The binder covers a largely helical face of the putative helix-turn-helix domain of a Mycobacterium transposase. Two helical stretches and their adjoining loops form this surface, which mixes hydrophobic side chains with charged and polar ones. The binder is a 63-residue minibinder with two helices.

Target sequence: MFRLRPTARQHVALAACVDSHRELYNAALQERRDAWAHSKTGINYGDQSAQLSEIRSMRPDQAQWSFSSQQAALRRLNKAFAGFFRRVKAGRTPGYPRFKGKARFDSVQWPKDGDGARWLPDQRRVYLQGIGQVKVHLHRQVQGRVKTIQV

Starting binder: SLEEKYEELKEQIKEVEKAMKIVEKTVKDPKKRKKILKILQKEKNRLGFLRYLIQMKLFPENQ

Here is the predicted structure of the unmutated complex.
């Protein structure tokens, strides 16, 4: 894992990026809550992921970020619901997925190399869509590929 | 404007809800009824997701 050394502008962009992904997560959670509450209808990742293009068109500030990192945020919600339903099926006290405040949502994942994130080893930088090329500081010798970038 | 989009989405959701109630009362074949309600629920969810994202922008939650 590399340590990022963003400029002051990049710090602001990263904070906005995290906040935007948190908003997407919470909106997706609200959609699932409403569908279940009103008609016992399950909404899955595929249903919500299919809306990303329309969401990005309606909210251009969401469109500036990586598409695949937004998909990762929706998969994160899907995993939370999978855990909830597993507890219900087992007859345990279910912990319903909760809305995320800023303290509870502190990272964004770029799961796909070359889609909204790209490692630039010759320059010791990582490109992040909407943020730019961020300097990377290697305090320790790290071998391997960057799998997830977290802010 | 975002306010106009928000109100438009609210009205569209309301119309889908009306259609769902009509289907529940008038479509007697349980298989057909369930299929139509599922289609309408998906449309309601699509509109709800968009509305909520706009709502967050217009009325930031103080938490």
């Amino acid at each position: 894992m590399f340590r990022l050394r963003p400029t002051a502008r990049q710090h602001v962009a990263l904070a906005a990026c995290v906040d935007s992904h948190r908003e997407l997560y919470n909106a997706a959670l609200q959609e699932r809550r409403d569908a279940w509450a009103h008609s016992k209808t399950g909404i899955n990742y595929g249903d919500q992921s299919a809306q990303l293009s329309e969401i990005r068109s309606m909210r251009p500030d969401q469109a500036q970020w990586s598409f695949s990192s937004q998909q990762a945020a929706l998969r994160r919600l899907n995993k939370a619901f999978a855990g909830f339903f597993r507890r219900v099926k087992a007859g345990r006290t279910p912990g319903y997925p909760r809305f995320k405040g800023k303290a509870r949502f502190d990272s964004v994942q770029w799961p796909k190399d070359g889609d909204g994130a790209r490692w630039l080893p010759d320059q010791r930088r990582v490109y992040l869509q909407g943020i730019g090329q961020v300097k990377v500081h290697l305090h320790r010798q790290v071998q391997g590929r960057v799998k997830t970038i977290q802010v | 404007s975002l306010e106009e989009k928000y109100e438009e989405l609210k009205e569209q959701i309301k119309e889908v809800e009306k259609a769902m109630k009509i289907v529940e009362k008038t479509v007697k074949d349980p298989k057909k009824r369930k299929k139509i309600l599922k289609i309408l629920q998906k449309e309601k969810n699509r509109l709800g997701f968009l509305r909520y994202l706009i709502q967050m922008k217009l009325f930031p939650e103080n938490q």

Every structure and every effect on binding here is computed, a judgement of the modelled interface rather than a measurement. Each variant is built on and compared with the parent sequence, the best design up to that point. At the outset, the binder cannot be placed on the target with confidence.

## Variant 1: position 42

With Lys42 changed to Ala, the binder's hold on the target is predicted to loosen. The substitution removes a long, charged side chain from the second helix, but neither version docks reliably, so there are no contacts to explain the loss. Lys42 stays.

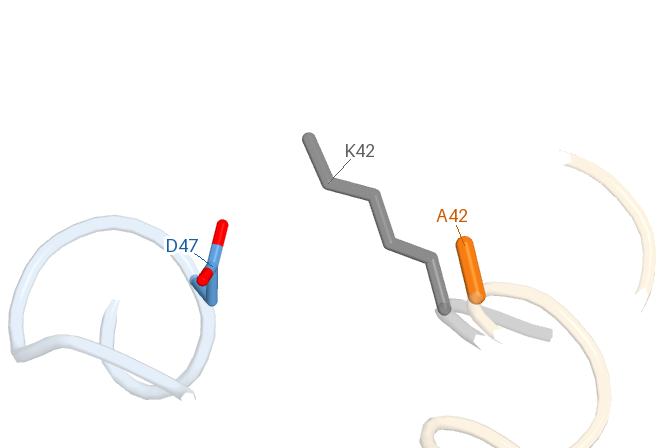
Binder Lys42 to Ala near target Asp47, with the old side chain in gray, the new one in orange and the target in blue. The close-ups each come from a single predicted structure, whose polar contacts are dashed; the text counts only contacts that most of the models share.

## Variant 2: positions 52 and 53

For Tyr52 to Val with Leu53 to Trp, the computed change in binding is a decrease. The pair removes one aromatic ring from the second helix and puts a larger one next door. The pose remains uncertain, so neither substitution can be singled out, and both are dropped.

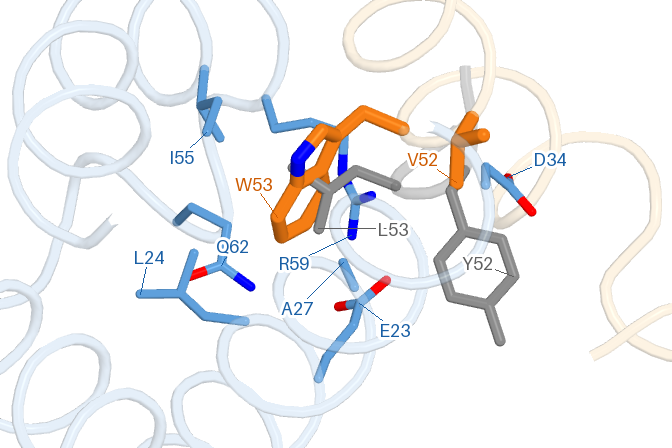
Binder Tyr52 to Val and Leu53 to Trp, with target Glu23, Leu24, Ala27, Asp34, Ile55 and Arg59.

## Variant 3: position 54

Once Ile54 to Ala is introduced, the modelled interaction strengthens. The binder now takes up a defined position, with Ala54 against target Met58. Alanine is small and favors a helix, and I suspect it lets the second helix settle where the branched isoleucine gets in the way. This becomes the parent sequence.

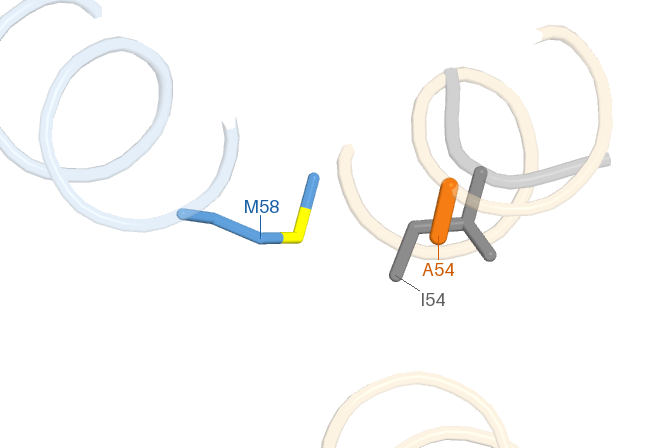
Binder Ile54 to Ala beside target Met58.

## Variant 4: positions 38, 42 and 53

Lys38 to Asp, Lys42 to Phe and Leu53 to Phe together send predicted binding sharply down. In the parent, Leu53 lies against target Glu23, Leu24, Ala27 and Ile55, and makes a backbone hydrogen bond with target Arg59. Lys42 only grazes target Asp47, and Lys38 has no consistent partner.

The variant has no dependable pose. Added bulk could be responsible, as could a more negative charge facing an acidic patch, but the effects are not separable. None of the three is kept.

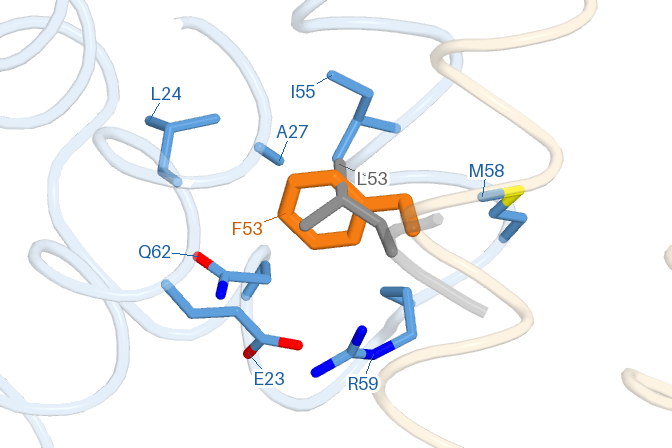
Binder Leu53 to Phe among target Glu23, Leu24, Ala27, Ile55, Met58, Arg59 and Gln62.

## Variant 5: positions 49, 50 and 53

The variant with Phe49 to Val, Leu50 to Phe and Leu53 to Val should bind far less tightly than the parent, according to the prediction. Phe49 normally sits between the target's two helical stretches, meeting Leu24, Ala27, Ala28 and Glu31 on one side and Gln48, Gln51 and Ile55 on the other. Leu50 covers target Glu54, Ile55 and Met58.

Shrinking two central side chains while enlarging a third probably spoils the fit, and the binder no longer docks convincingly. The parent stands.

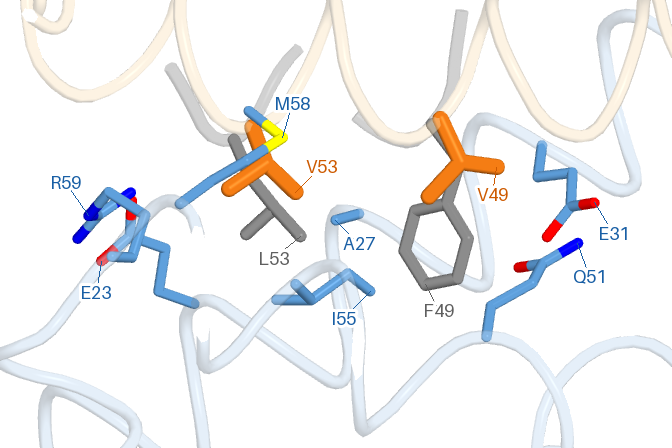
Binder Phe49 to Val and Leu53 to Val, with target Ala27, Glu31, Gln51, Ile55, Met58 and Arg59.

## Variant 6: positions 41 and 53

Given Gln41 to Ser and Leu53 to Phe, the binder's grip is expected to slacken. The short Ser41 only brushes target Ser39 and Thr41, whereas glutamine rests against Ser39. Phe53 keeps the leucine's contacts and also reaches target Arg59 and Gln62.

Elsewhere, binder Phe49 loses target Leu24 and Gln48, and binder Leu2 loses target Arg59. The larger ring may gain its contacts by displacing others, although the serine could also contribute. Both substitutions are discarded.

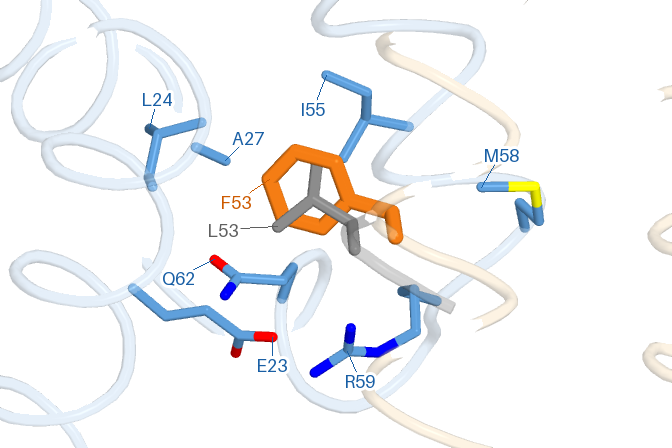
Binder Leu53 to Phe with target Glu23, Leu24, Ala27, Ile55, Arg59 and Gln62.

## Variant 7: positions 2, 9 and 49

The predicted effect of Leu2 to Ile, Leu9 to Ile and Phe49 to Pro is a drop in binding. Pro49 retains only target Glu31 from the phenylalanine's broad footprint, and proline also tends to disturb a helix. On the first helix, Ile2 slips back from target Met58 and Arg59, while position 9 remains marginal.

Binder Tyr52 picks up target Asn26, but Leu53 loses target Leu24 and Lys57 loses its salt bridge to target Asp61. The missing ring is the likeliest cause, though not an isolated one. The parent is retained.

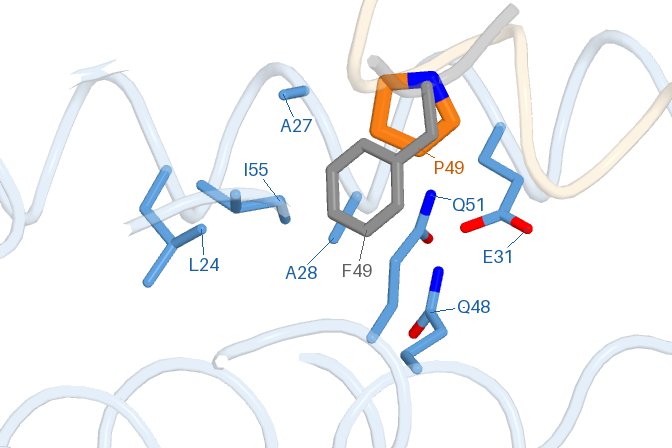
Binder Phe49 to Pro, with target Leu24, Ala27, Ala28, Glu31, Gln48, Gln51 and Ile55.

## Variant 8: position 63

After Gln63 to Glu, the modelled interaction persists essentially unaltered. The binder's terminal glutamine only skims target Arg22, and glutamate finds no lasting partner. A salt bridge might seem possible, but this end of the chain is probably too mobile to hold one. Gln63 stays.

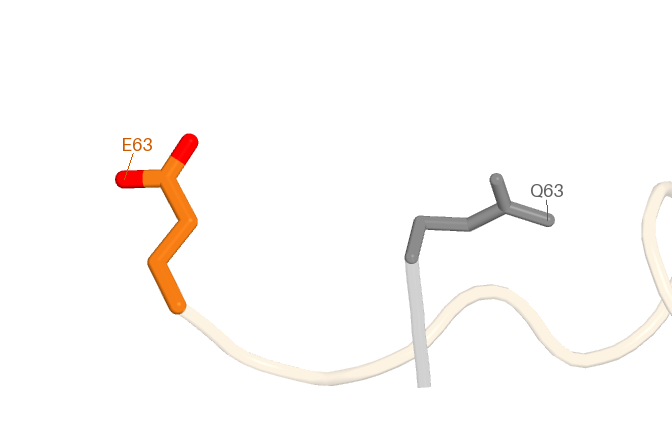
Binder Gln63 to Glu, with the old binder laid onto the new pose and no target residue close enough to draw.

## Variant 9: positions 9 and 50

Leu9 to Ser with Leu50 to Glu takes computed binding far below that of the parent. No reliable pose survives. In the parent's arrangement, Glu50 would put a negative charge against hydrophobic target Ile55 and Met58, right beside target Glu54, which is an unfavorable setting on both counts. Leu9 has only a glancing contact with Met58, but may help hold the binder's helices together. Both leucines are kept.

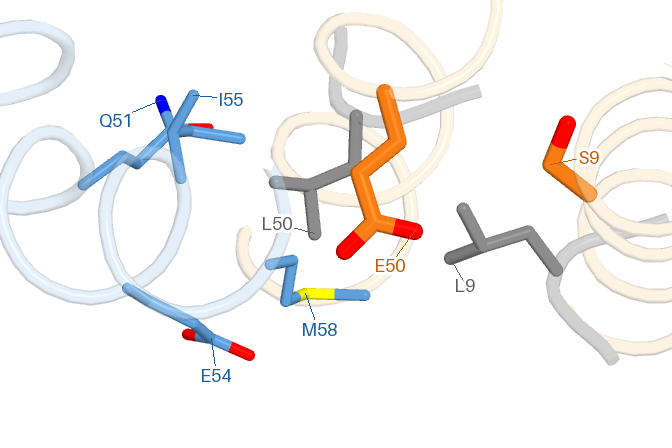
Binder Leu50 to Glu and Leu9 to Ser, with target Gln51, Glu54, Ile55 and Met58.

## Variant 10: positions 42 and 53

A binder carrying Lys42 to Tyr and Leu53 to Phe is predicted to bind much less tightly than the parent. Again it cannot be docked with confidence. Phe53 is compatible with a pose in variant 6, whereas both variants pairing it with an aromatic residue at 42 lose theirs. That casts suspicion on replacing Lys42, although its faint contact with target Asp47 hardly explains so large an effect. The pair is dropped.

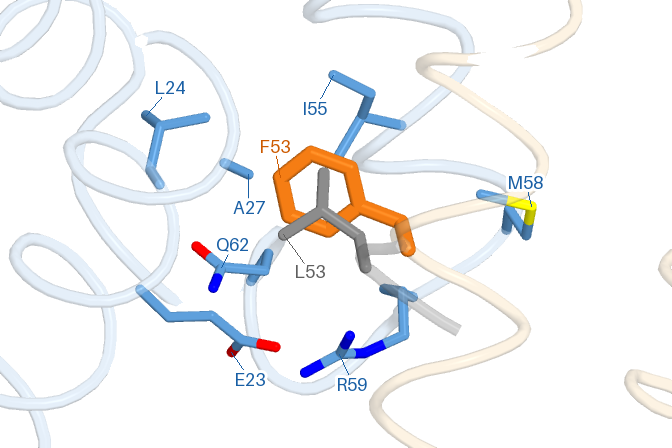
Binder Leu53 to Phe, shown with target Glu23, Leu24, Ala27, Ile55, Met58 and Arg59.

## Variant 11: positions 49, 53 and 54

Provided Phe49 to Val, Leu53 to Ala and Ala54 to Met are all present, the predicted hold loosens greatly. The first two remove much of the surface that meets target Leu24, Ala27 and Ile55. The third returns a large side chain to the position facing target Met58. Any of these could account for the loss of a defined pose, and none is carried forward.

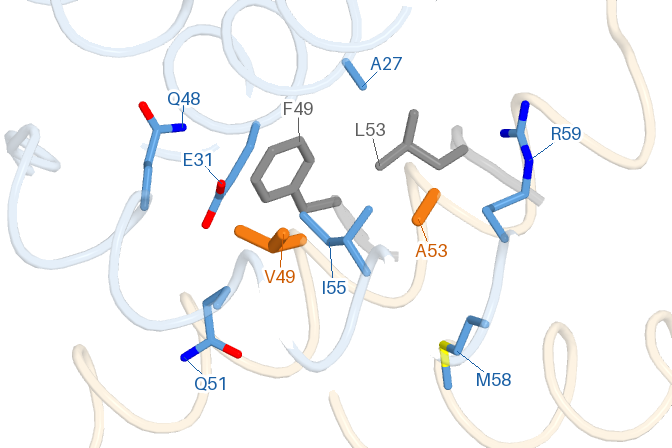
Binder Phe49 to Val and Leu53 to Ala, with target Ala27, Glu31, Gln48, Gln51, Ile55 and Met58.

## Variant 12: position 41

For Gln41 to Ile, the calculated change in binding is an increase. Glutamine rests on Ser39 in a target loop, and isoleucine keeps that contact while adding target Thr41. A branched hydrocarbon plausibly suits the threonine's methyl group better than a flexible amide does. Ile41 joins the parent sequence.

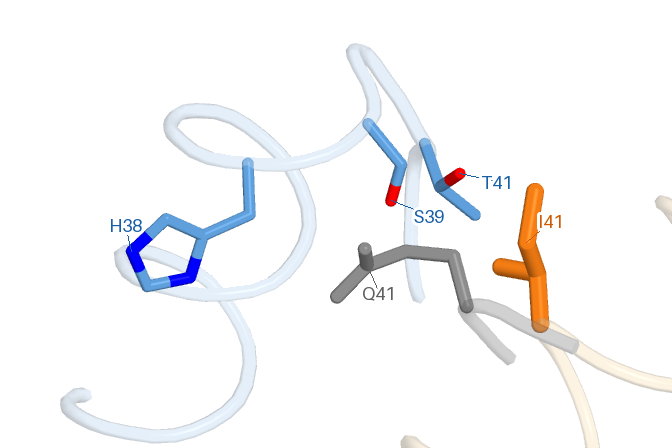
Binder Gln41 to Ile beside target His38, Ser39 and Thr41.

## Variant 13: positions 48, 53 and 56

Once Gly48 to Met, Leu53 to Val and Met56 to Gln are in place, the interaction is predicted to strengthen. Met48 reaches target Asp34 where glycine has no steady contact, and should also stabilize the helix. Val53 gives up target Glu23, Leu24 and Ala27, but keeps Ile55 and the backbone hydrogen bond with Arg59, and adds Met58. Gln56 trades packing on target Asn26 and Ala27 for a hydrogen bond to the backbone of Glu23.

The surroundings adjust too. Binder Lys5 forms a salt bridge with target Glu54, and Asn45 meets target Ala35. Binder Arg46 loses its backbone hydrogen bond with target Gln51, Phe49 loses target Leu24, and Leu50 loses target Ile55.

The three substitutions share the credit and are all kept. Since Val53 is acceptable here, the collapse in variant 5 more likely comes from positions 49 and 50.

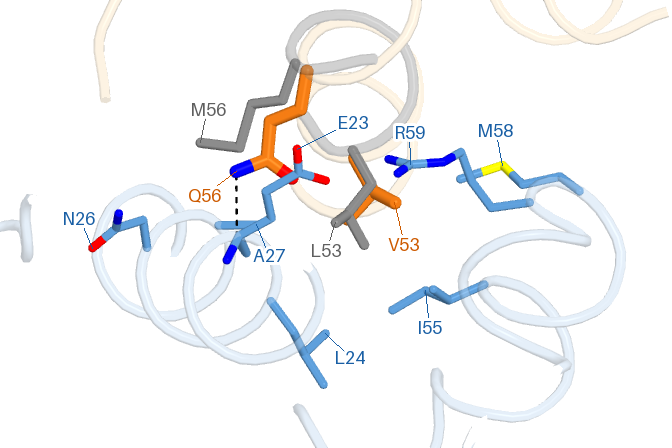
Binder Leu53 to Val and Met56 to Gln, with target Glu23, Leu24, Asn26, Ala27, Ile55, Met58 and Arg59.

## Variant 14: position 30

Pro30 to Lys brings predicted binding down relative to the parent. Neither residue engages the target steadily, so the contacts offer no explanation. Proline often suits the start of a helix, and here it may help set the binder's own shape. Pro30 stays.

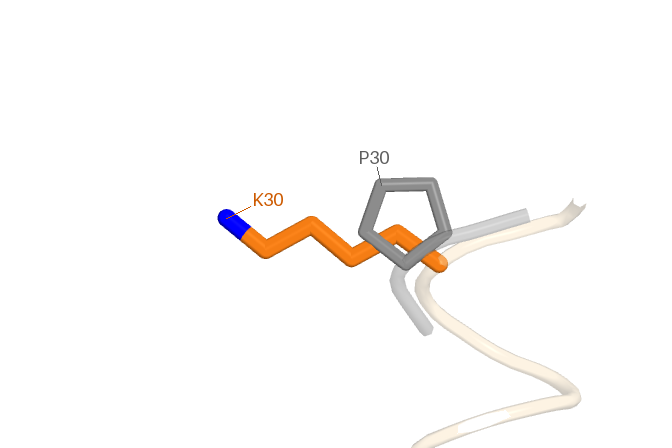
Binder Pro30 to Lys, with no target residue close enough to draw.

## Variant 15: position 18

The Lys18 to Glu variant is expected to bind less tightly than the parent. This charge reversal lies on the first helix, out of steady reach of the target. The only new contact, binder Ala54 against target Met58, does not account for a loss. A shift in the binder's internal charge balance is possible, and Lys18 is retained.

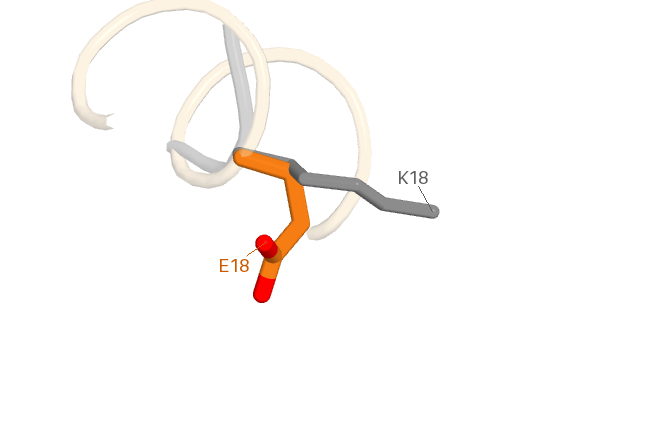
Binder Lys18 to Glu, with no target residue near enough to show.

## Variant 16: positions 11 and 51

With Glu11 to Arg and Arg51 to Met, the modelled hold tightens. Neither position contacts the target consistently before or after, so the effect appears indirect. Binder Arg46 recovers its backbone hydrogen bond with target Gln51, Phe49 regains target Leu24, and Leu50 regains target Ile55.

In exchange, the Lys5 salt bridge, the Asn45 contact with target Ala35 and the Gln56 hydrogen bond disappear. The pair may reseat the second helix in favor of its central packing. Both enter the parent sequence.

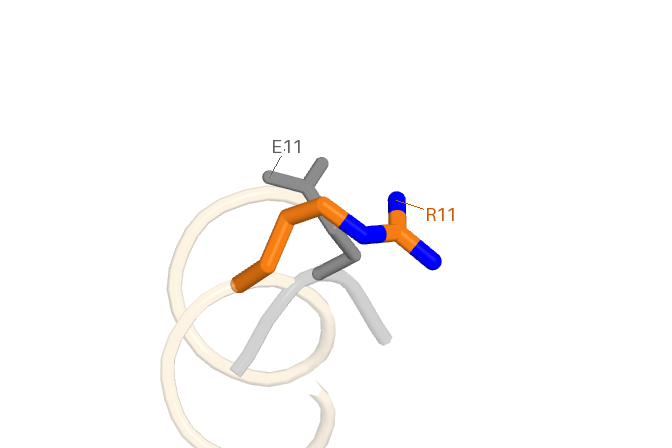
Binder Glu11 to Arg, with no target residue within drawing distance.

## Variant 17: positions 22, 39 and 53

For Ile22 to Glu, Ile39 to Lys and Val53 to Asn, computed binding rises. Positions 22 and 39 turn from hydrophobic to charged without engaging the target. Asn53 keeps target Ala27, Ile55 and the backbone hydrogen bond with Arg59, but no longer packs against Met58 or Arg59. Binder Met48 also loses target Asp34, and Phe49 loses target Leu24.

These contacts do not explain the gain, which may owe something to a more polar binder surface. All three substitutions are kept.

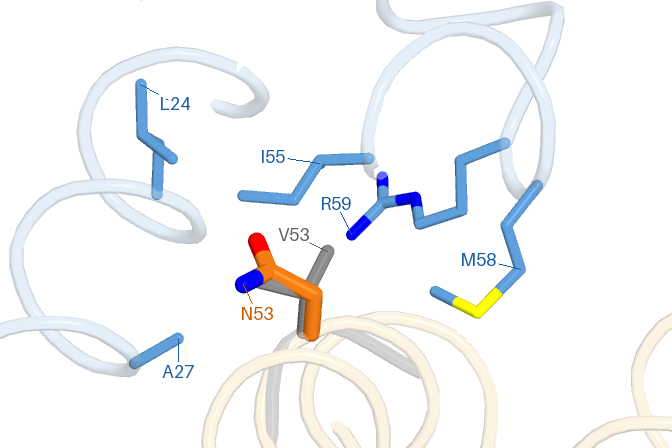
Binder Val53 to Asn, with target Leu24, Ala27, Ile55, Met58 and Arg59.

## What the target asks of a binder

Variant 17 is the best design overall, with a confidently modelled interface and predicted binding far better than at the start.

Final binder: SLEEKYEELKRQIKEVEKAMKEVEKTVKDPKKRKKILKKLIKEKNRLMFLMYNAQQKLFPENQ

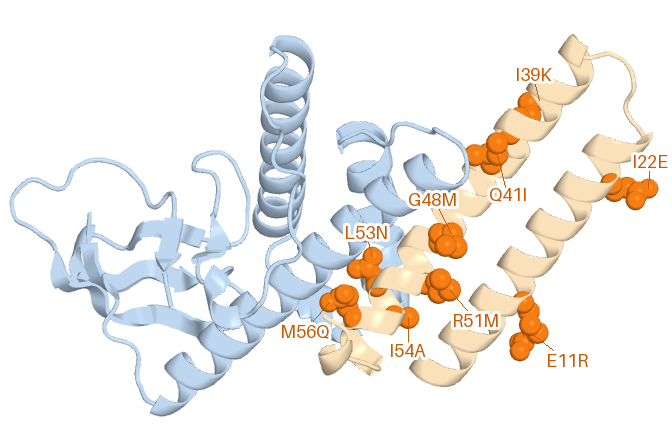
The whole final complex, with the target in pale blue, the binder in pale orange and the side chains that differ from the start as orange spheres.

The predictions favor a hydrophobic center on the binder's second helix. Phe49 spans the surface from target Ala27 and Ala28 to Gln48 and Ile55, while Leu50 covers target Ile55 and Met58. Every variant replacing either fares worse, though always alongside other substitutions. The clearest single gains come from a small Ala54 against target Met58 and a branched Ile41 at the Ser39 loop. Binder Leu2 and Lys5 close in on Met58 from the first helix.

Around this center, the models favor polar partners. Binder Arg46 pairs with target Glu54, and Tyr52 hydrogen bonds to target Asp34. Binder Lys57 pairs with target Asp61, despite the like charge of target Arg59 nearby. Position 53 accepts Leu, Val or Asn, each preserving the backbone hydrogen bond with Arg59.

The predictions argue against aromatic residues at 53, bulk at 54, an acid at 50 and loss of the ring at 49. They also favor keeping Lys18, Pro30 and Lys42, which appear to matter despite having little or no contact with the target.